Researcher: The target is hydrogenase expression/formation protein from Gammaproteobacteria.

Target sequence: MPSTLIRLMIEQQDYPVVDTTTLDDFLQAQPHSVLFFTGDPKKYPESDDVAVILPELAAHFAGRFRVAVVAREAEEALQQRFPFSSWPALVFLRGEHYLGAITRVQNWSDYLGEIERLLGAEALHLRGVGIPVIATGVVQG

Starting nanobody, numbered sequentially: QVQLVETGGGLVQPGGSLRLSCTASGFTYVIEAMTWYRQAPGKQRELVAVIRFGRGFENYTDSVRGRFTISRDNTKNMVYLQMNSLKPEDTAVYYCNVIYSPSWGQGTQVTVSS

In silico complex, binder last:
């Protein structure tokens, strides 16, 4: 079950909850997307901390990305598609292309720097090398 | 009818202190977190601090970390921002909000000037 705080975030922000069958339609509706992988908030209490910060990040970036929450039952499958090493995670995408992830709760200024870098990451639309996978736990750059 | 009321602003000299207060009323759900923002003339509103109720998680922008403290009164529906070592750069209208609320109060003016 989602925590009370994550439920409130989803309801008040009207964030879609996506699974393996609905994800691609969501990704194609805007150029940049952020997927929130909460995990089990009882196991990963930082998931609620990220839920507090995420809408503020979205507002700060003024619609430069749309947020969706990953349905708990889809998390394992989608983690295979967009690998990351720690929970919770914010996965950043341009269309269907994986830009990278921010895992665990971060300080506000670190979020701003990382998000700006990820949203500006042009190089990683595959400049002719087969290195599209950002290895779990590896920060590109 | 959600209401956010900020108080405690004023004129203070550099190095001084102020304590802002925020009252939130009219919410139909348990408040899980509250935030402080500020907006200086000609600038965008920026996050200052956030506090989660219950877990004790707090987060601050770097410009105020170590100088400002967000806190709450468990016996009242109030949140505070203790501002120490104030600088002219802290001059702004300060707003509080309840997490996930689109409603805003009028804010309270803080002016740091010699």
């Amino acid at each position: 079950m989602p925590s009370t705080l994550i439920r409130l975030m989803i309801e008040q922000q009207d964030y879609p909850v996506v699974d393996t069958t609905t994800l691609d339609d969501f990704l194609q509706a805007q150029p940049h997307s952020v997927l929130f992988f909460t995990g089990d908030p009882k196991k990963y209490p930082e998931s609620d901390d990220v839920a507090v910060i995420l809408p503020e990040l979205a507002a700060h970036f003024a619609g430069r990305f749309r947020v969706a929450v990953v349905a708990r039952e889809a998390e394992e499958a989608l983690q295979q598609r967009f690998p990351f090493s720690s929970w919770p995670a914010l996965v950043f995408l341009r269309g269907e292309h994986y830009l990278g992830a921010i895992t665990r709760v971060q300080n506000w200024s670190d979020y701003l720097g990382e998000i700006e870098r990820l949203l500006g990451a042009e190089a990683l639309h595959l400049r002719g090398v087969g290195i599209p996978v950002i290895a779990t736990g590896v920060v590109q750059g | 009818q959600v209401q956010l009321v900020e108080t405690g602003g004023g004129l203070v000299q550099p190095g001084g202190s102020l304590r802002l207060s925020c009252t939130a009323s009219g919410f139909t759900y348990v408040i899980e977190a509250m935030t402080w923002y500020r907006q200086a003339p000609g600038k965008q509103r920026e996050l200052v601090a956030v506090i989660r109720f219950g877990r004790g998680f707090e987060n601050y922008t770097d410009s105020v970390r170590g100088r400002f403290t967000i806190s709450r009164d468990n016996t009242k529906n109030m949140v505070y921002l203790q501002m120490n070592s104030l600088k002219p750069e802290d001059t702004a209208v300060y707003y509080c909000n309840v997490i996930y609320s689109p409603s805003w109060g009028q804010g309270t003016q803080v002016t740091v000037s010699s």

Modeller: All structures and binding effects discussed here are inferred by computation, not observed in experiments.

Researcher: What does Thr28Pro do in the binder's CDR1?

Modeller: It ranks better than the starting design and becomes the reference. Neither side chain holds a steady target contact, so any benefit is probably indirect, perhaps a stiffer loop. Elsewhere, binder Leu47, Val50 and Asn59 gain contacts with target Glu56, Val52 and Ile53 respectively, while binder Tyr100 loses target Pro55.

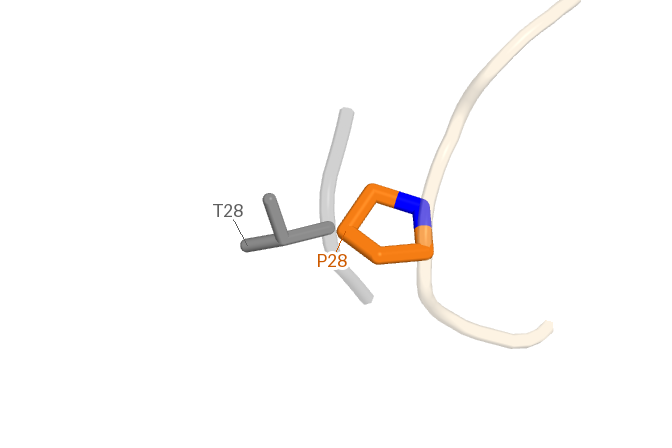
Thr28Pro has no target residue near enough to draw; close-ups show old side chains gray, new ones orange and target residues blue. Only one of the repeated predictions is pictured each time, with dashes for its possible hydrogen bonds; some don't hold up in repeat predictions, and the text doesn't count them.

Researcher: And Ala33Phe, in the same loop?

Modeller: That mutant scores far below the reference. Alanine rests against target Val52, but with phenylalanine the complex cannot be modelled reliably. The ring is probably too bulky for the space.

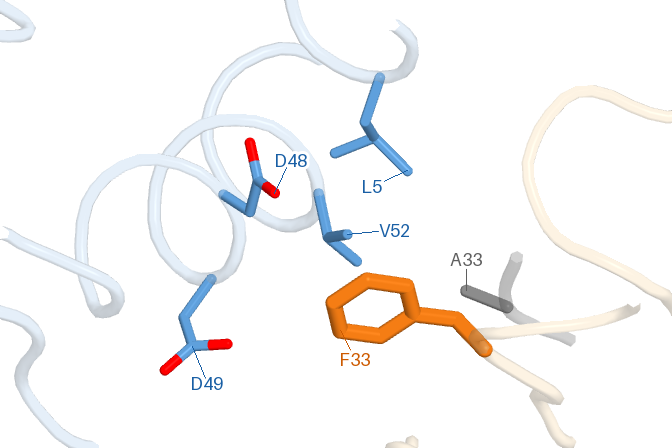
Ala33Phe with target Leu5, Asp48, Asp49 and Val52.

Researcher: What about its neighbour, Glu32Leu?

Modeller: The ranking is about level, so glutamate stays. Both side chains touch target Leu5, and binder Tyr100 regains target Pro55. Making this contact more hydrophobic brings no apparent advantage.

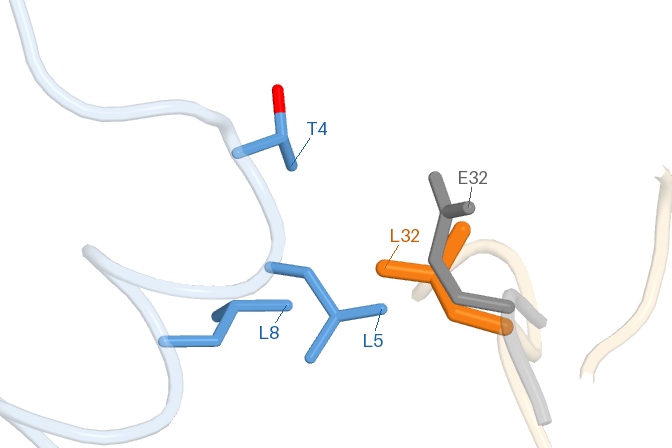
Glu32Leu with target Thr4, Leu5 and Leu8.

Researcher: How does Ala33Gly fare?

Modeller: It ranks far worse. Removing the methyl group costs the contact with target Val52, which binder Val50 also loses. Glycine may both leave a gap and loosen the backbone.

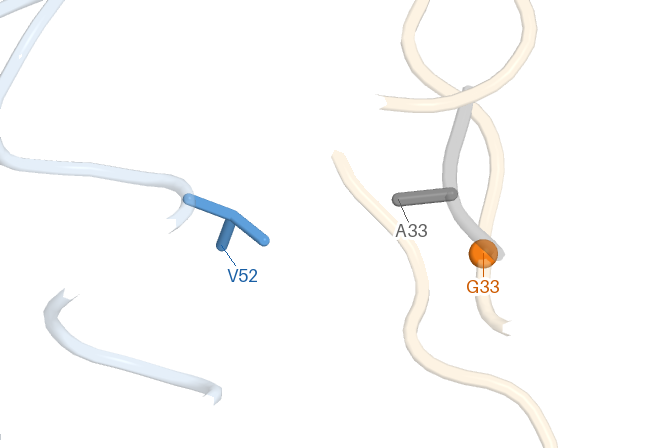
Ala33Gly with target Val52.

Researcher: Take Arg52Thr+Tyr100Phe, in CDR2 and CDR3.

Modeller: This pair scores above the reference and replaces it. Binder Thr52 trades arginine's salt bridge to target Asp49 for a hydrogen bond, keeping target Val52 but leaving Asp48. Binder Phe100 gives up tyrosine's hydrogen bond to the target's Ala51 backbone, keeps Leu8, Met9 and Gln12, and adds Leu5 and Pro55. A nonpolar ring plausibly suits that largely hydrophobic patch, though neither edit can be credited alone. Binder Glu32 also ends up near the like-charged target Asp48.

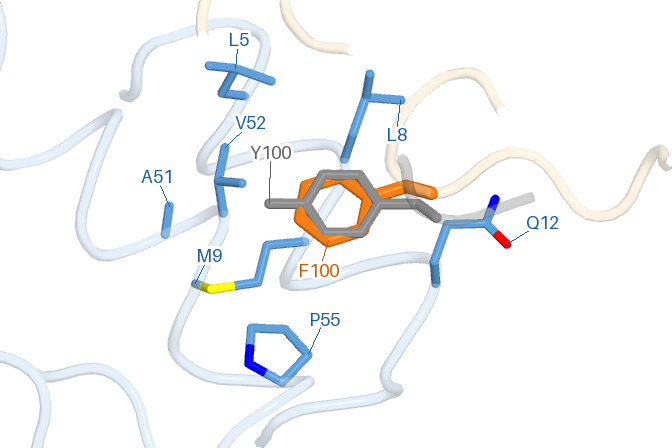
Tyr100Phe with target Leu5, Leu8, Met9, Gln12, Ala51, Val52 and Pro55.

Researcher: What happens with Phe57Tyr in CDR2?

Modeller: It ranks better and is carried forward. The ring still lies against target Asp49 and Val105, and the residue now hydrogen-bonds to the target's Gln106 backbone. That polar anchor seems to outweigh the loss of target Ile53 by both this residue and binder Asn59.

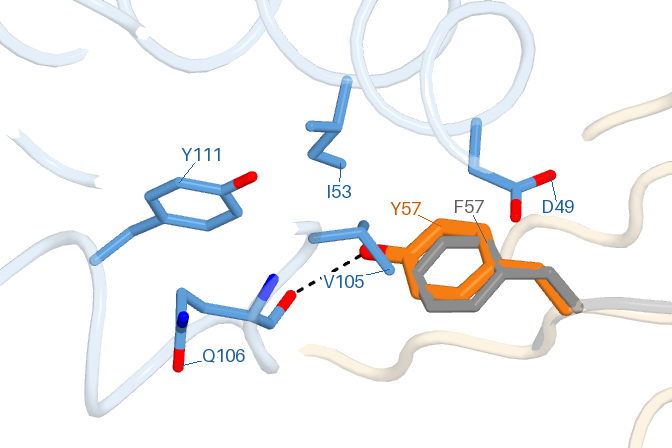
Phe57Tyr with target Asp49, Ile53, Val105, Gln106 and Tyr111.

Researcher: And Thr52Tyr?

Modeller: The mutant falls far below the reference, with no dependable placement on the target. Threonine hydrogen-bonds to target Asp49 and nestles beside Val52. Since the long but flexible arginine also fitted here, the trouble may be tyrosine's broad, rigid ring.

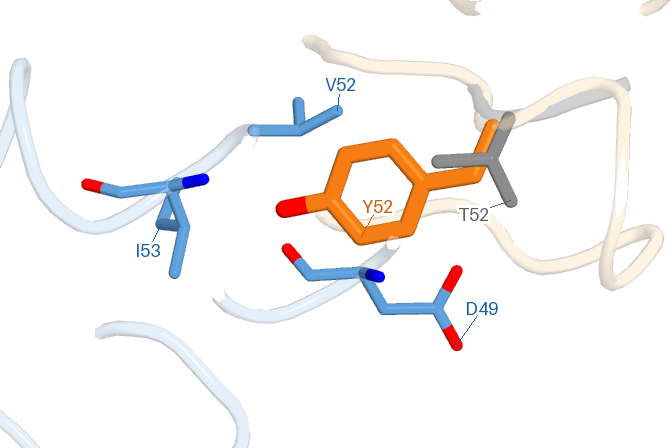
Thr52Tyr, laid onto the earlier design's pose, with target Asp49, Val52 and Ile53.

Researcher: Where does Tyr57Val land?

Modeller: It scores far below the reference. Valine keeps target Asp49 but loses Val105 and the bond to Gln106, probably because it is short and has no polar tip. Binder Arg65 picks up target Asn107, while binder Arg55 loses target Glu46.

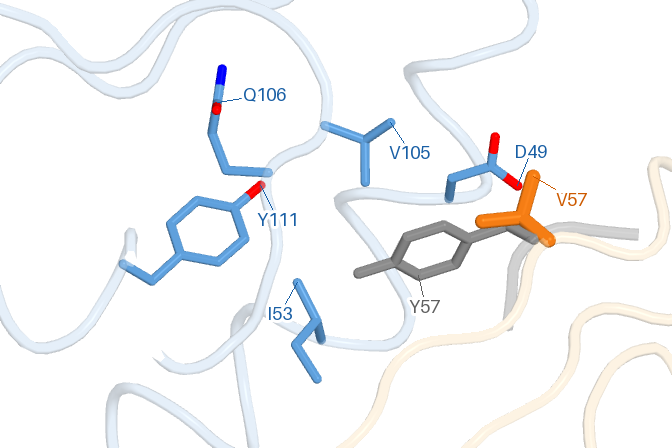
Tyr57Val with target Asp49, Ile53, Val105, Gln106 and Tyr111.

Researcher: What about Tyr29Ile+Glu32Ser in CDR1?

Modeller: Together they rank far worse, and the predicted arrangement becomes too uncertain to read. In the reference, binder Tyr29 covers target Leu8, and binder Glu32 meets target Thr4 and Leu5. Shrinking both may weaken the hold on that helix, but their effects cannot be separated.

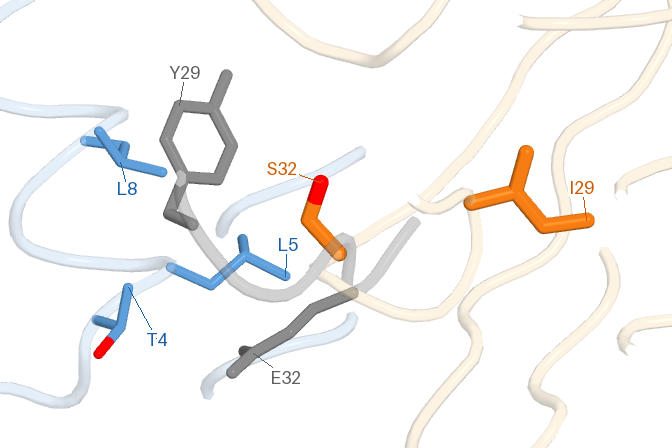
Tyr29Ile+Glu32Ser with target Thr4, Leu5 and Leu8.

Researcher: How does Phe100Leu compare?

Modeller: It scores about the same, and phenylalanine is retained. Leucine leaves target Leu5, Leu8, Met9 and Gln12, keeping Pro55 and adding Glu56, while binder Ala33 gains target Leu5. The contacts don't readily explain why so large a shift costs so little.

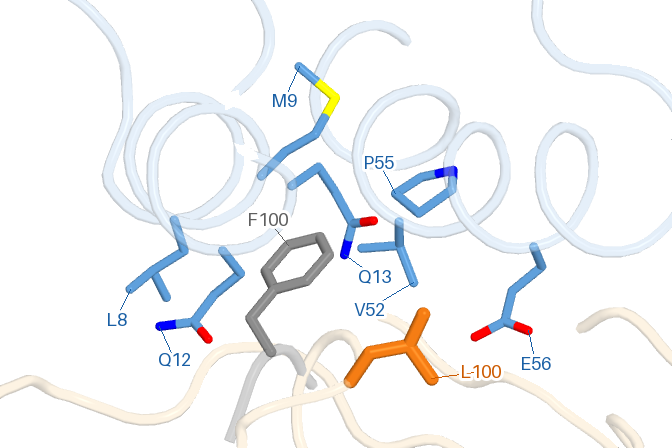
Phe100Leu with target Leu8, Met9, Gln12, Gln13, Val52, Pro55 and Glu56.

Researcher: And Ile99Ala, beside it in CDR3?

Modeller: This one ranks better, giving a new reference. Isoleucine sits against target Val52, whereas alanine only grazes target Leu5. Losing a contact doesn't explain a gain, though a smaller side chain might let its neighbours settle more comfortably.

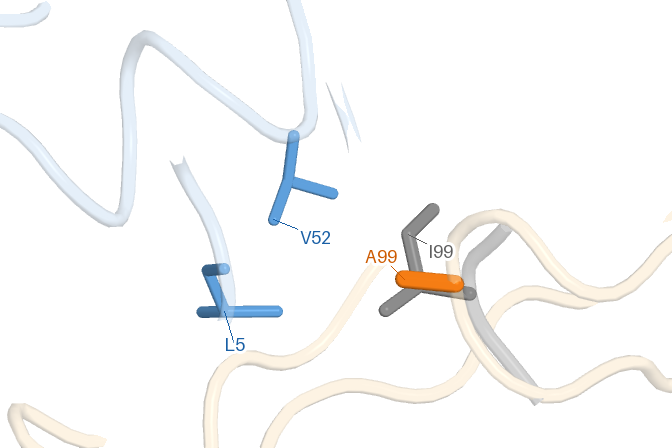
Ile99Ala with target Leu5 and Val52.

Researcher: What comes of Tyr29His+Asn59His, in CDR1 and CDR2?

Modeller: The pair scores far below the reference. Binder His29 only brushes target Leu8, which tyrosine covers. Binder His59 keeps target Asn107 and Trp108 and adds Ile53, but lacks asparagine's hydrogen bonds to the target backbone at Gln106 and Trp108. Either loss could be responsible, or both.

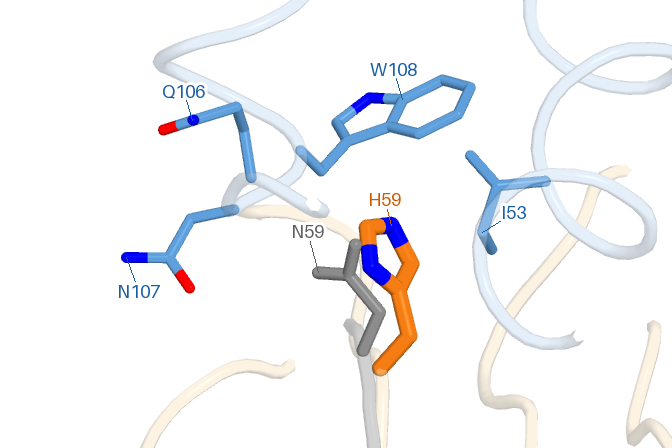
Asn59His with target Ile53, Gln106, Asn107 and Trp108.

Researcher: What does Ala33Gly do on the current reference?

Modeller: Again it ranks far worse. Alanine now touches both target Leu5 and Val52, and glycine holds neither. Binder Thr61 also loses target Trp108. Gains elsewhere, including a hydrogen bond from binder Asp62 to target Ser109, apparently cannot replace that snug methyl group.

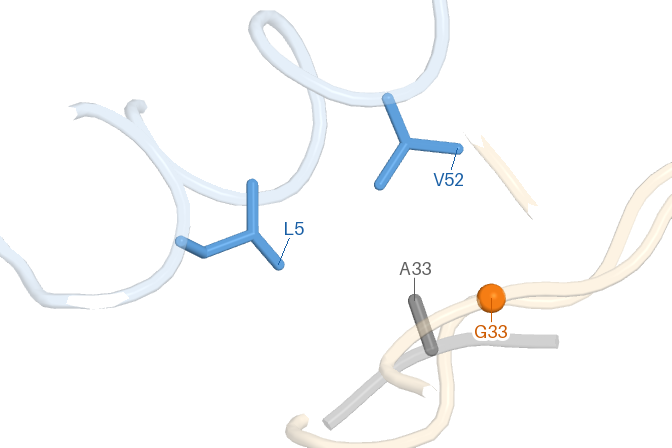
Ala33Gly with target Leu5 and Val52.

Researcher: And Tyr29Val alone?

Modeller: It scores below the reference. Valine loses target Leu8 and finds no lasting substitute, although binder Glu32 gains target Thr4. This suggests that tyrosine's reach matters, which also fits the mutants carrying isoleucine or histidine here.

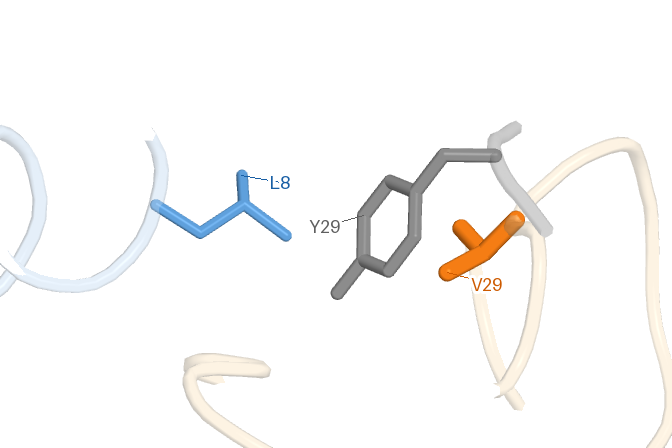
Tyr29Val with target Leu8.

Researcher: How about Tyr57Lys?

Modeller: It ranks about level, so the reference is unchanged. Lysine keeps target Asp49 and Val105 and hydrogen-bonds to Asn107 instead of Gln106, while binder Asn59 regains target Ile53. Length and a polar tip seem to matter more here than an aromatic ring.

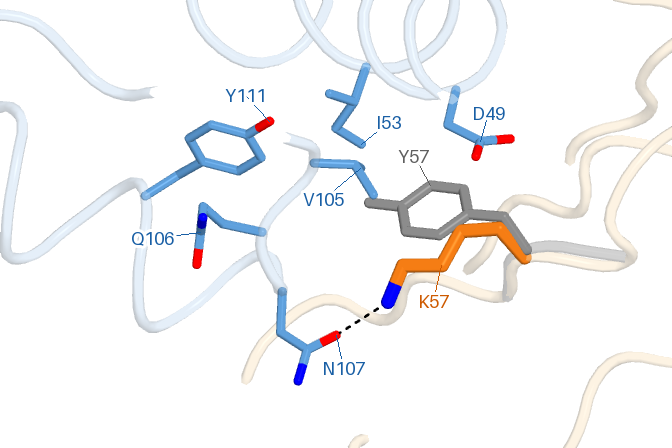
Tyr57Lys with target Asp49, Ile53, Val105, Gln106, Asn107 and Tyr111.

Researcher: Which design is best overall?

Modeller: The one carrying Thr28Pro+Arg52Thr+Phe57Tyr+Ile99Ala+Tyr100Phe. It ranks far better than the start, and its interface is predicted with confidence.

Final sequence: QVQLVETGGGLVQPGGSLRLSCTASGFPYVIEAMTWYRQAPGKQRELVAVITFGRGYENYTDSVRGRFTISRDNTKNMVYLQMNSLKPEDTAVYYCNVAFSPSWGQGTQVTVSS

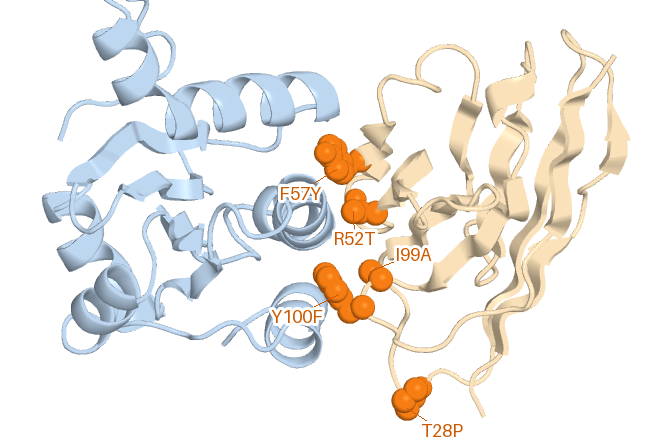
The final complex, with target pale blue, binder pale orange and side chains that differ from the start as orange spheres.

Researcher: What does this target want from a binder?

Modeller: The predictions favor hydrophobic cover for the target's Leu5, Leu8, Val52 and Pro55. On the binder, that means tyrosine at 29, alanine at 33 and a nonpolar residue at 100, where phenylalanine and leucine rank alike. Proline at 28 and alanine at 99 help with little direct contact.

Around target Asp49 and the Val105 to Asn107 loop, they favor polar partners. Binder Thr52 and Arg55 engage Asp49, and position 57 does best with a long side chain that can hydrogen-bond, such as tyrosine or lysine. Binder Asn59 bonds to the target backbone, though its contribution is never isolated. The binder's framework completes the modelled interface, with Tyr37 and Leu47 at target Glu56, Leu47 and Thr61 at target Trp108, and Asp62 and Arg65 at target Ser109.

The predictions argue against bulky rings at binder positions 33 and 52, glycine at 33, and short side chains like valine at 29 or 57.